# Substitutions in a minibinder for a Hyphomicrobiales response regulatory domain-containing protein

Target sequence: MARLIEEKCAGTDEVGAVGNVLIIEDEAIIAEDLACIVEQLGLRVSGVAKTYEEAIALSKRAPLSLILSDVRIADGGSGIRAVEAIREEQDVAVVFITGCTYLVPASFRESALVVSKPYKEAAVKVAIEQAVSRHCDCPKLFRCACPSPQPPL

Starting minibinder: SRAAALREARRRLQDPAEFYEFLRLLQEYVDRGLDEAVEEALEERLRRYPTERMRSIARFVRAQMRALRAQ

Predicted structure:
């Protein structure tokens, strides 16, 4: 049985509050699929941004536990730049989900996880769990205290 | 709902590449609407994926998109 580590997460005001997730993805159907995965993990999707400007605006509405971001978004916009700008204002876990993994800067190698498209649902779930664990030592954000299993493939 | 349709499609298309291509086809319907050009493009893509499973999902997508248009 995995040992439960009893710590309160910074920025959580209530016992049982769920983490907020911003999705930065300009294709609505892919964003909906990712939102379904996020909700299956017990997290809340607080917003879906299709552009840089939407991502910034939505990031200011509430503290975020996680950003799921493509690298390239509509009209030549950059999910990387959006993530960089948001992280100047708040400490937040990041998972990039992209077909252009080679565009993720090396500076993100230690501070973000990357999932390639086409993605497996399990790989996205594992990446989310790992990214949040690195930024928050409170497993209650997922309502689960177990360590993450080894990722498939 | 669209979420329910996505769950059903994932259940039917367990190969991640096929499921992702289904998401891309569905996005084209959302972006371009339902017209003969989009329907023809979908038919052309179906010839590239000759499995009966892909054809069944394409019919499911068309039915969902036509139902949304009718409402």
């Amino acid at each position: 049985m995995a040992r439960l580590i009893e710590e309160k997460c910074a920025g959580t005001d209530e016992v049982g509050a769920v983490g907020n997730v911003l999705i930065i993805e300009d294709e609505a159907i892919i964003a909906e699929d990712l939102a379904c995965i996020v909700e299956q993990l017990g997290l809340r999707v607080s917003g879906v941004a299709k552009t840089y400007e939407e991502a910034i605006a939505l990031s200011k509405r509430a503290p975020l536990s996680l950003i799921l971001s493509d690298v390239r978004i509509a009209d030549g916009g950059s999910g990387i730049r959006a993530v960089e700008a948001i992280r100047e204002e708040q400490d937040v876990a990041v998972v990039f989900i992209t077909g252009c993994t080679y565009l993720v800067p090396a500076s993100f190698r230690e501070s973000a996880l990357v999932v390639s498209k086409p993605y497996k649902e399990a790989a996205v779930k594992v990446a989310i769990e790992q990214a949040v664990s690195r930024h928050c030592d409170c497993p209650k954000l997922f309502r689960c205290a177990c360590p993450s299993p080894q990722p498939p493939l | 709902s669209r979420a329910a349709a996505l769950r059903e499609a994932r259940r039917r298309l367990q190969d991640p590449a096929e499921f992702y291509e289904f998401l891309r086809l569905l996005q084209e319907y959302v972006d371009r609407g339902l017209d003969e050009a989009v329907e023809e493009a979908l038919e052309e893509r179906l010839r590239r994926y000759p499995t009966e499973r892909m054809r069944s999902i394409a019919r499911f997508v068309r039915a969902q998109m036509r139902a949304l248009r009718a409402q």

All structures and effects on binding described here were inferred from computational predictions, and none was measured.

## P16L and L23W

The way I see it, P16L with L23W was a predicted loss for binding. The pair freed the backbone of a binder loop and put a bulky ring on helix 2. Neither this variant nor the starting design could be placed reliably on the target, so the start remained the current lead.

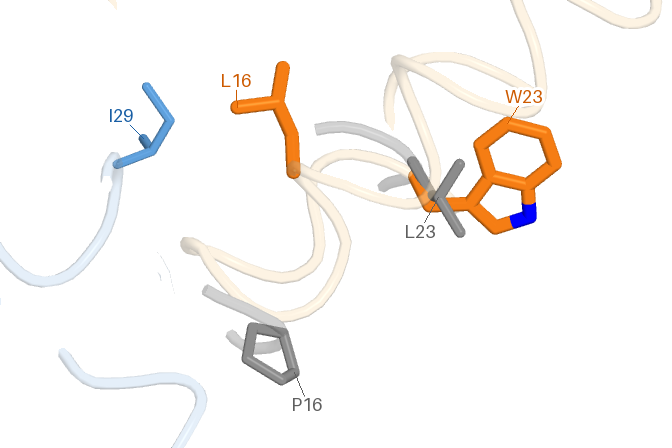
Binder substitutions L23W and P16L near target I29, with old side chains in gray, new ones in orange and target residues in blue. Only one of the repeated predictions is pictured each time, with dashes for its possible hydrogen bonds; the discussion ignores those that don't recur across predictions.

## R10Q and L23E

Between the current lead and the R10Q/L23E variant, the better predicted binder was the lead. Helix 1 lost a positive charge, and helix 2 exchanged a hydrophobic side chain for an acid. With both placements uncertain, no contact could account for the difference.

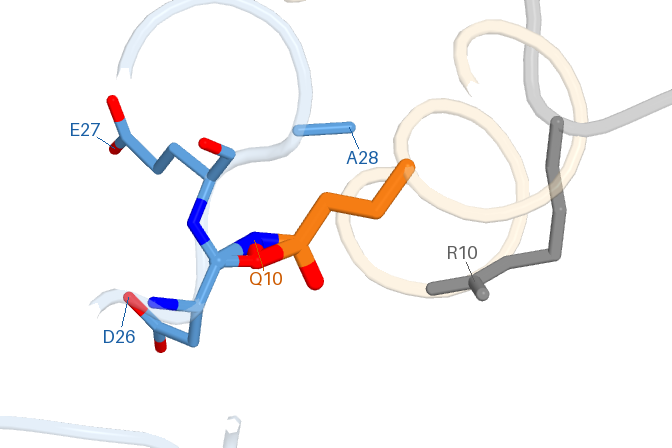
Binder R10Q with target D26, E27 and A28.

## R2E, L6T and Q27F

The R2E/L6T/Q27F variant was predicted to bind less avidly than the current lead. It made the beginning of helix 1 more acidic and less hydrophobic and added an aromatic ring to helix 2, but yielded no dependable interface.

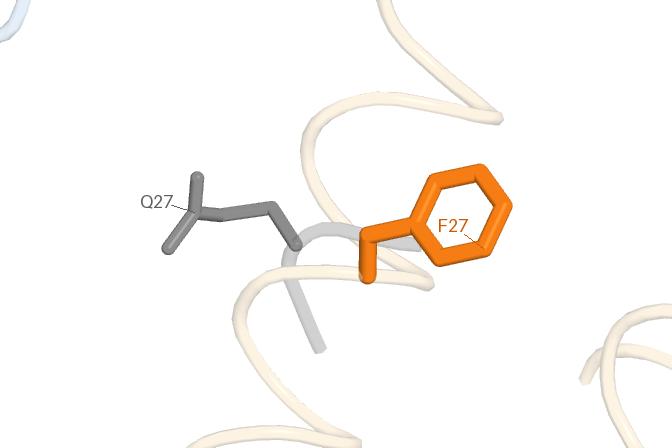
Binder Q27F, with no target residue near enough to draw.

## P16V and Q27Y

I read P16V with Q27Y as a loss for predicted binding. A branched side chain in the loop and a different aromatic residue at binder position 27 again left the binding mode unresolved.

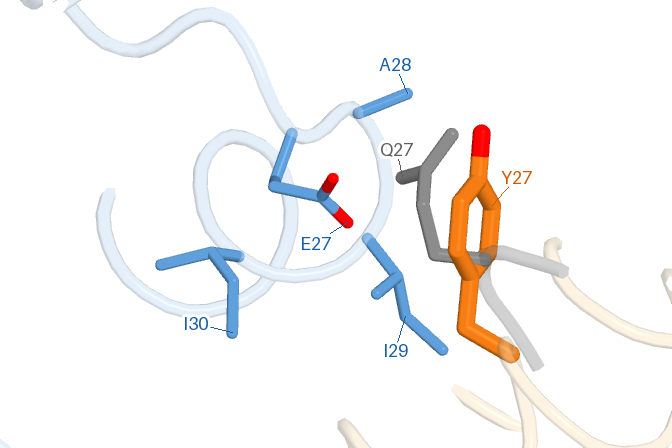
Binder Q27Y with target E27, A28, I29 and I30.

## R2M, F19L and R24F

Of the R2M/F19L/R24F variant and the current lead, the model preferred the lead. Hydrophobic residues replaced arginines in helices 1 and 2, while F19 lost its ring. The greasier surface did not settle the binder on the target.

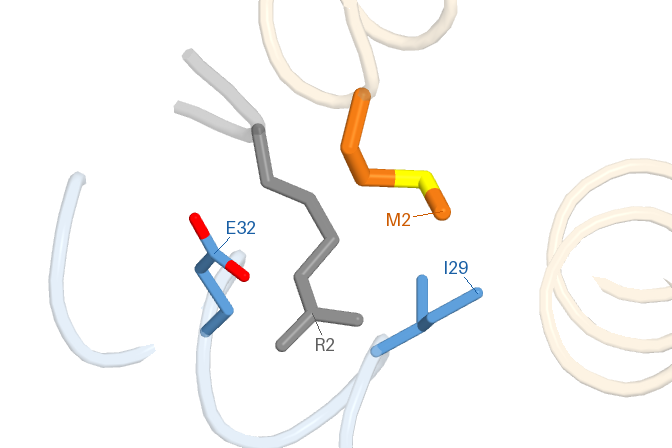
Binder R2M with target I29 and E32.

## R2Y, Y20I and L26Q

The R2Y/Y20I/L26Q variant was expected to bind less tightly than the current lead. Helix 1 gained a tyrosine, while helix 2 lost one and became more polar at position 26. The placement was still too uncertain to assign a cause.

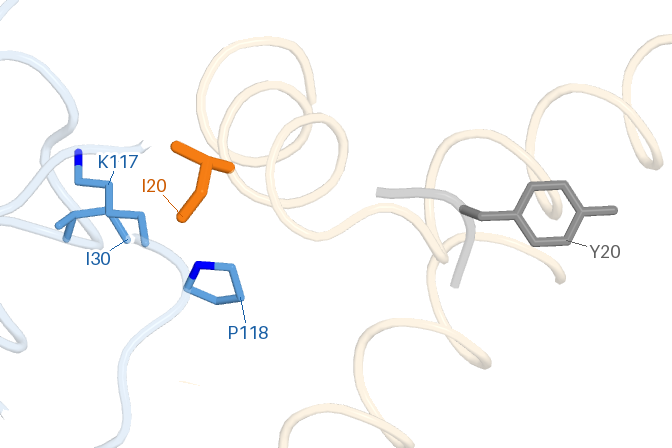
Binder Y20I with target I30, K117 and P118.

## P16A and Q64M

In my view, P16A with Q64M was a predicted gain for binding, and this variant became the current lead. A credible complex now emerged, with binder A16 in the loop resting against target K120. M64, on helix 4, made no consistent contact. Removing proline may have let the loop adjust, or methionine may have stabilized the helices, but the two effects could not be separated.

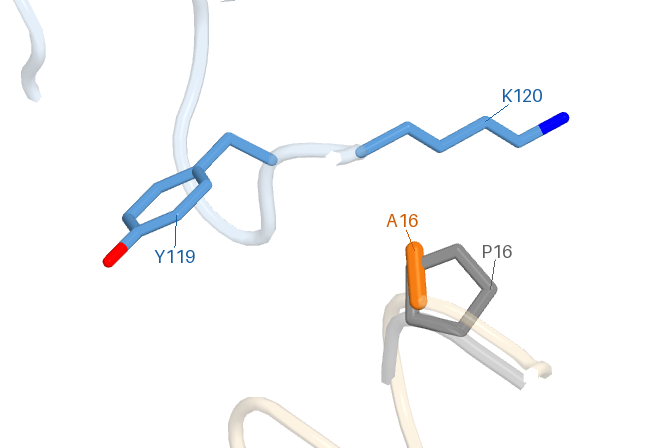
Binder P16A with target Y119 and K120.

## F19K and Q27P

Between the current lead and the F19K/Q27P variant, the lead was by far the better predicted binder. Binder F19 had lain against target D33. Binder Q27 had touched target E27 and I29 and hydrogen-bonded to the backbone of target A28 and I29. The variant lost its defined placement. Proline cannot supply those side-chain hydrogen bonds and tends to break helices, making it a plausible cause, although the charge at position 19 may have contributed.

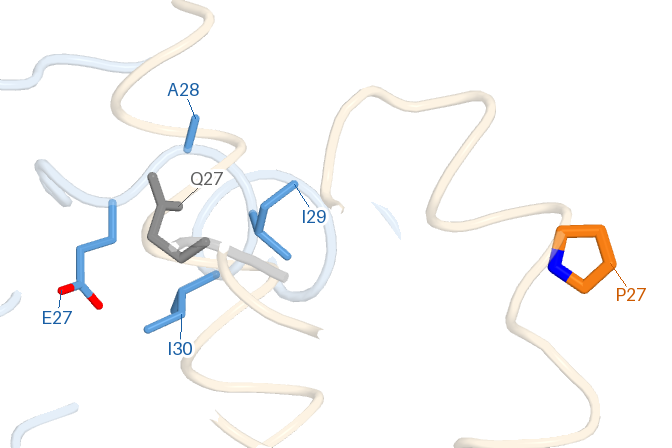
Binder Q27P with target E27, A28, I29 and I30.

## E8A and A16M

The E8A/A16M variant was predicted to bind much more avidly than the current lead and replaced it. Position 8, on helix 1, had no lasting target contact before or after, and position 16 lost its contact with target K120.

The binder instead shifted on the target. On helix 1, L6 left target E32, and R10 gave up its salt bridge to target D33 and its contact with E121. Binder R53, on helix 4, took over both of R10's partners, while binder R24 came against target I30. The gain seems to have come from this rearrangement, though which substitution prompted it was unclear.

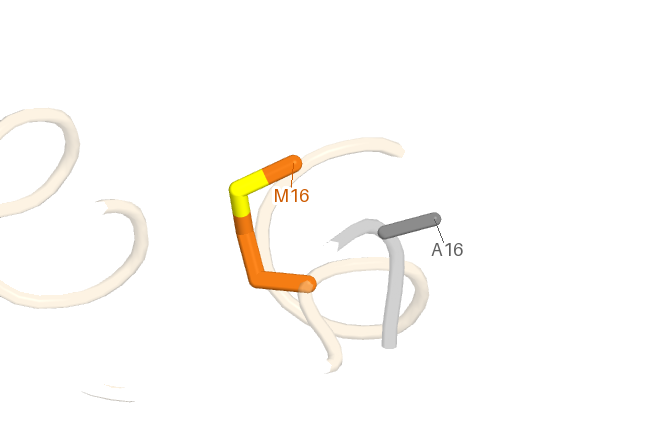
Binder A16M, with no target residue near enough to draw.

## S56A and A67E

As I see it, S56A with A67E was a large predicted loss for binding. On helix 4, alanine removed the hydrogen bond from binder S56 to target E32. Position 67 had no regular target contact as either residue. The missing bond was the visible change, but an added acid near a largely acidic target surface could also have been responsible.

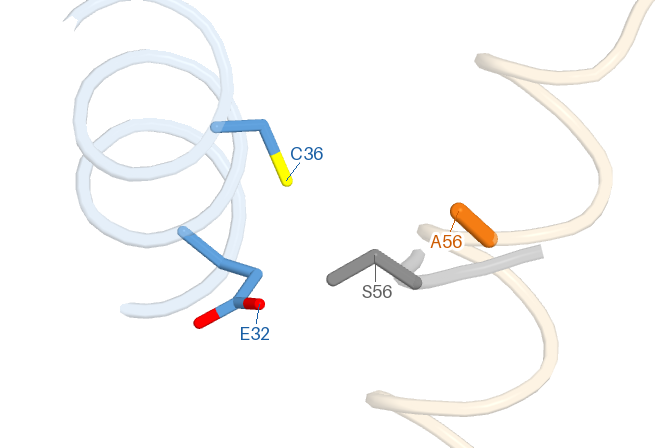
Binder S56A with target E32 and C36.

## Y20D, R24I and V61E

Of the Y20D/R24I/V61E variant and the current lead, the lead was predicted to bind far better. Binder Y20 had nestled against target I30, K117, P118 and Y119. Binder R24 had touched target I30 and formed a salt bridge with E27, and binder V61 had contacted target I29. The variant could no longer be docked with confidence, probably because acids replaced residues that covered nonpolar surface while a complementary positive charge disappeared.

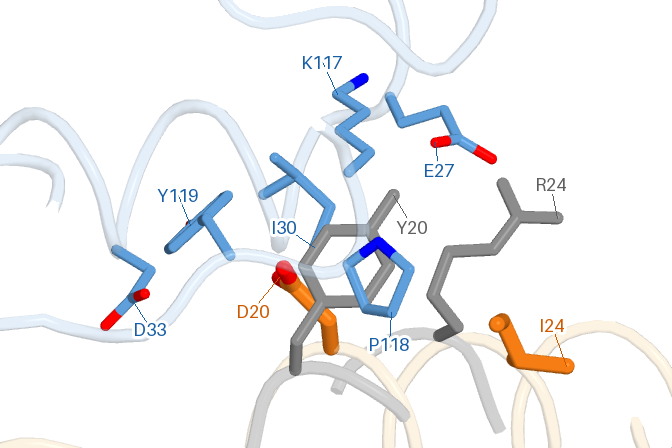
Binder Y20D and R24I with target E27, I30, D33, K117, P118 and Y119.

## D31R and A67E

The D31R/A67E variant was expected to bind less avidly than the current lead. Neither position, on helices 2 and 4 respectively, engaged the target consistently before or after. Binder F19 gained contact with target D33 and binder Q27 with target E27, while binder R24 lost target I30. These changes did not clearly explain the decline, though A67E had now appeared in two unfavorable pairs.

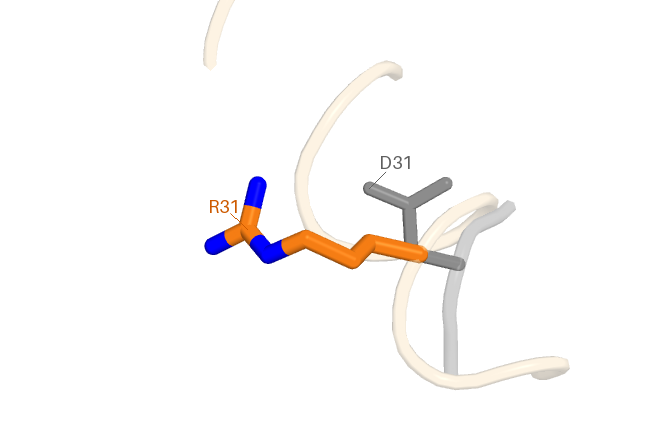
Binder D31R, with no target residue near enough to draw.

## F19G, L23T and L26R

I take F19G, L23T and L26R together to be a large loss for predicted binding. Binder L23 had sat against target I29, I30 and D33, whereas binder F19 and L26 had only grazed D33 and I29, respectively. No reliable complex remained. Threonine would cover the target isoleucines less well than leucine, and losing three hydrophobic residues while introducing glycine may also have destabilized helix 2.

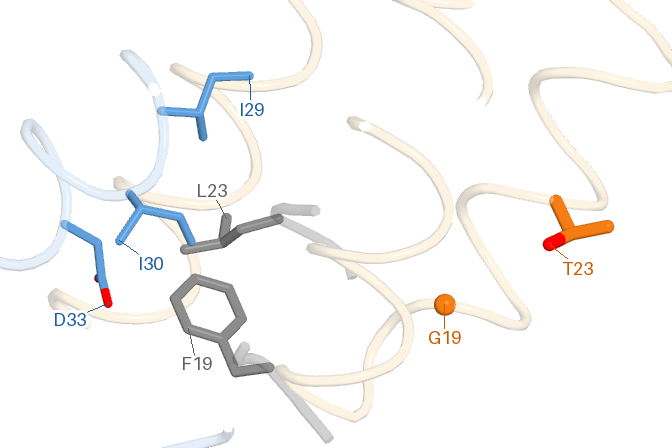
Binder L23T and F19G with target I29, I30 and D33.

## R2Y and D31R

Between the current lead and the R2Y/D31R variant, the prediction strongly favored the lead. Neither binder R2 nor D31 had held a persistent target contact, yet the variant's placement became uncertain. The contacts offered no explanation.

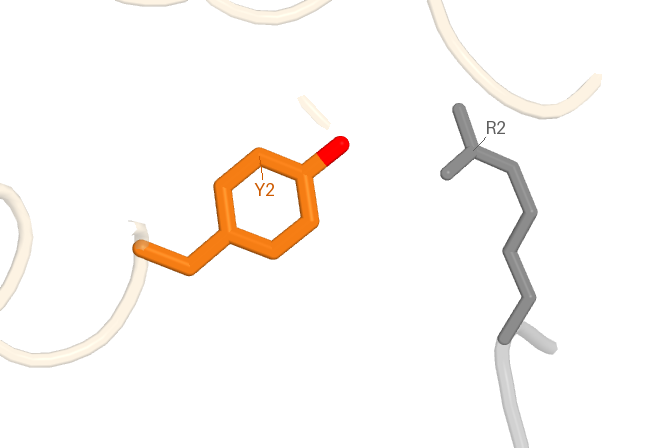
Binder R2Y, with no target residue near enough to draw.

## E28R and D31R

The E28R/D31R variant was predicted to bind much less avidly than the current lead. Both acids lay on binder helix 2 without stable target contacts, and reversing their charges left the binding mode undefined. The cause was not apparent, but adding positive charge was evidently not sufficient against this acidic site.

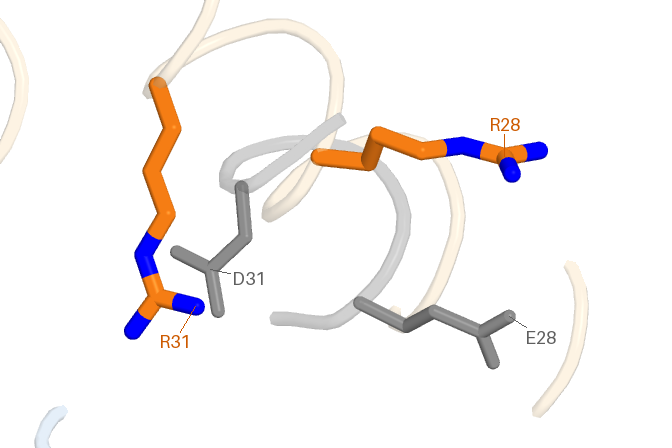
Binder E28R and D31R, with no target residue near enough to draw.

## M64R and M65L

To my mind, M64R with M65L was a large predicted loss for binding. In the current lead, binder M64 had come to rest on target I29, which arginine only brushed. Position 65 stayed out of regular contact. Elsewhere, binder A17 reached target K120 and binder R24 lost target I30. Poorer cover of the isoleucines by a binder carrying a charge at position 64 is a reasonable explanation, although M65L could have altered helix packing.

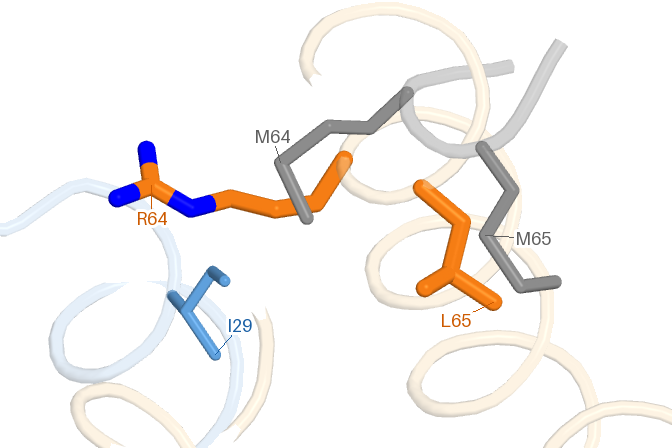
Binder M64R and M65L with target I29.

## M16A, D31R and S56A

Of the current lead and the M16A/D31R/S56A variant, the better predicted binder was the variant, which became the lead. Binder R31 formed a salt bridge with target E27, where D31 had had no steady partner. Binder A56 gave up the serine's hydrogen bond to target E32 and lightly touched E32 and C36. Position 16 made no consistent contact as either residue.

The new salt bridge may have helped, but D31R had accompanied three earlier losses, so any benefit probably depended on context. The result also showed that M16 and the S56 hydrogen bond were dispensable in this combination. That cast further suspicion on A67E in the earlier pairs, without isolating it.

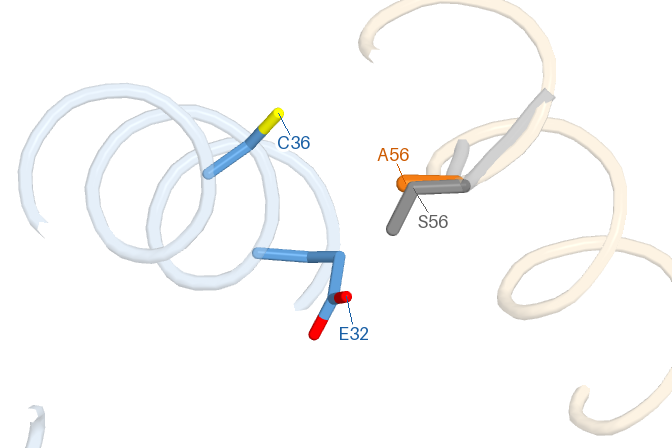
Binder S56A with target E32 and C36.

## The resulting design

The best design overall carried E8A, P16A, D31R, S56A and Q64M. It was predicted to bind far better than the start, through a confidently modelled interface.

Final sequence: SRAAALRAARRRLQDAAEFYEFLRLLQEYVRRGLDEAVEEALEERLRRYPTERMRAIARFVRAMMRALRAQ

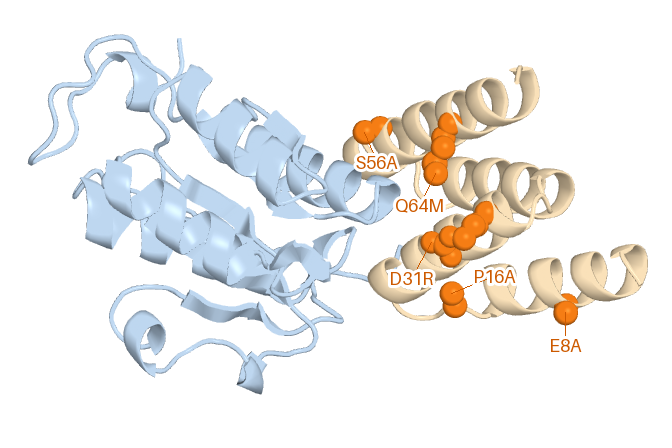
The final complex, with the target in pale blue, the binder in pale orange and side chains that differ from the start as orange spheres.

## What the target favors in a binder

The predictions favored hydrophobic cover for target I29 and I30, supplied by binder helices 2 and 4. Binder L23 contacted both isoleucines, and F60, V61 and M64 gathered around I29, with F60 also reaching target A28 and E32. Binder I57 lay against target E32 and D33. The aromatic ring of binder Y20 spanned target I30 and the K117–Y119 loop. At binder position 27, glutamine offered a hydrogen bond to the backbone of target I29.

Around this center, the models favored specifically placed charges: binder R24 and R31 opposite target E27, binder R53 opposite target D33 and E121, and binder E18 opposite target K120. Alanine sufficed at binder positions 8, 16 and 56.

The predictions argued against charged or smaller polar residues at binder positions 20, 23, 61 and 64, proline or glycine within helix 2, glutamate at position 67, and arginines added without a partner in reach. Because every variant combined substitutions, these preferences are better supported as a pattern than for any single position.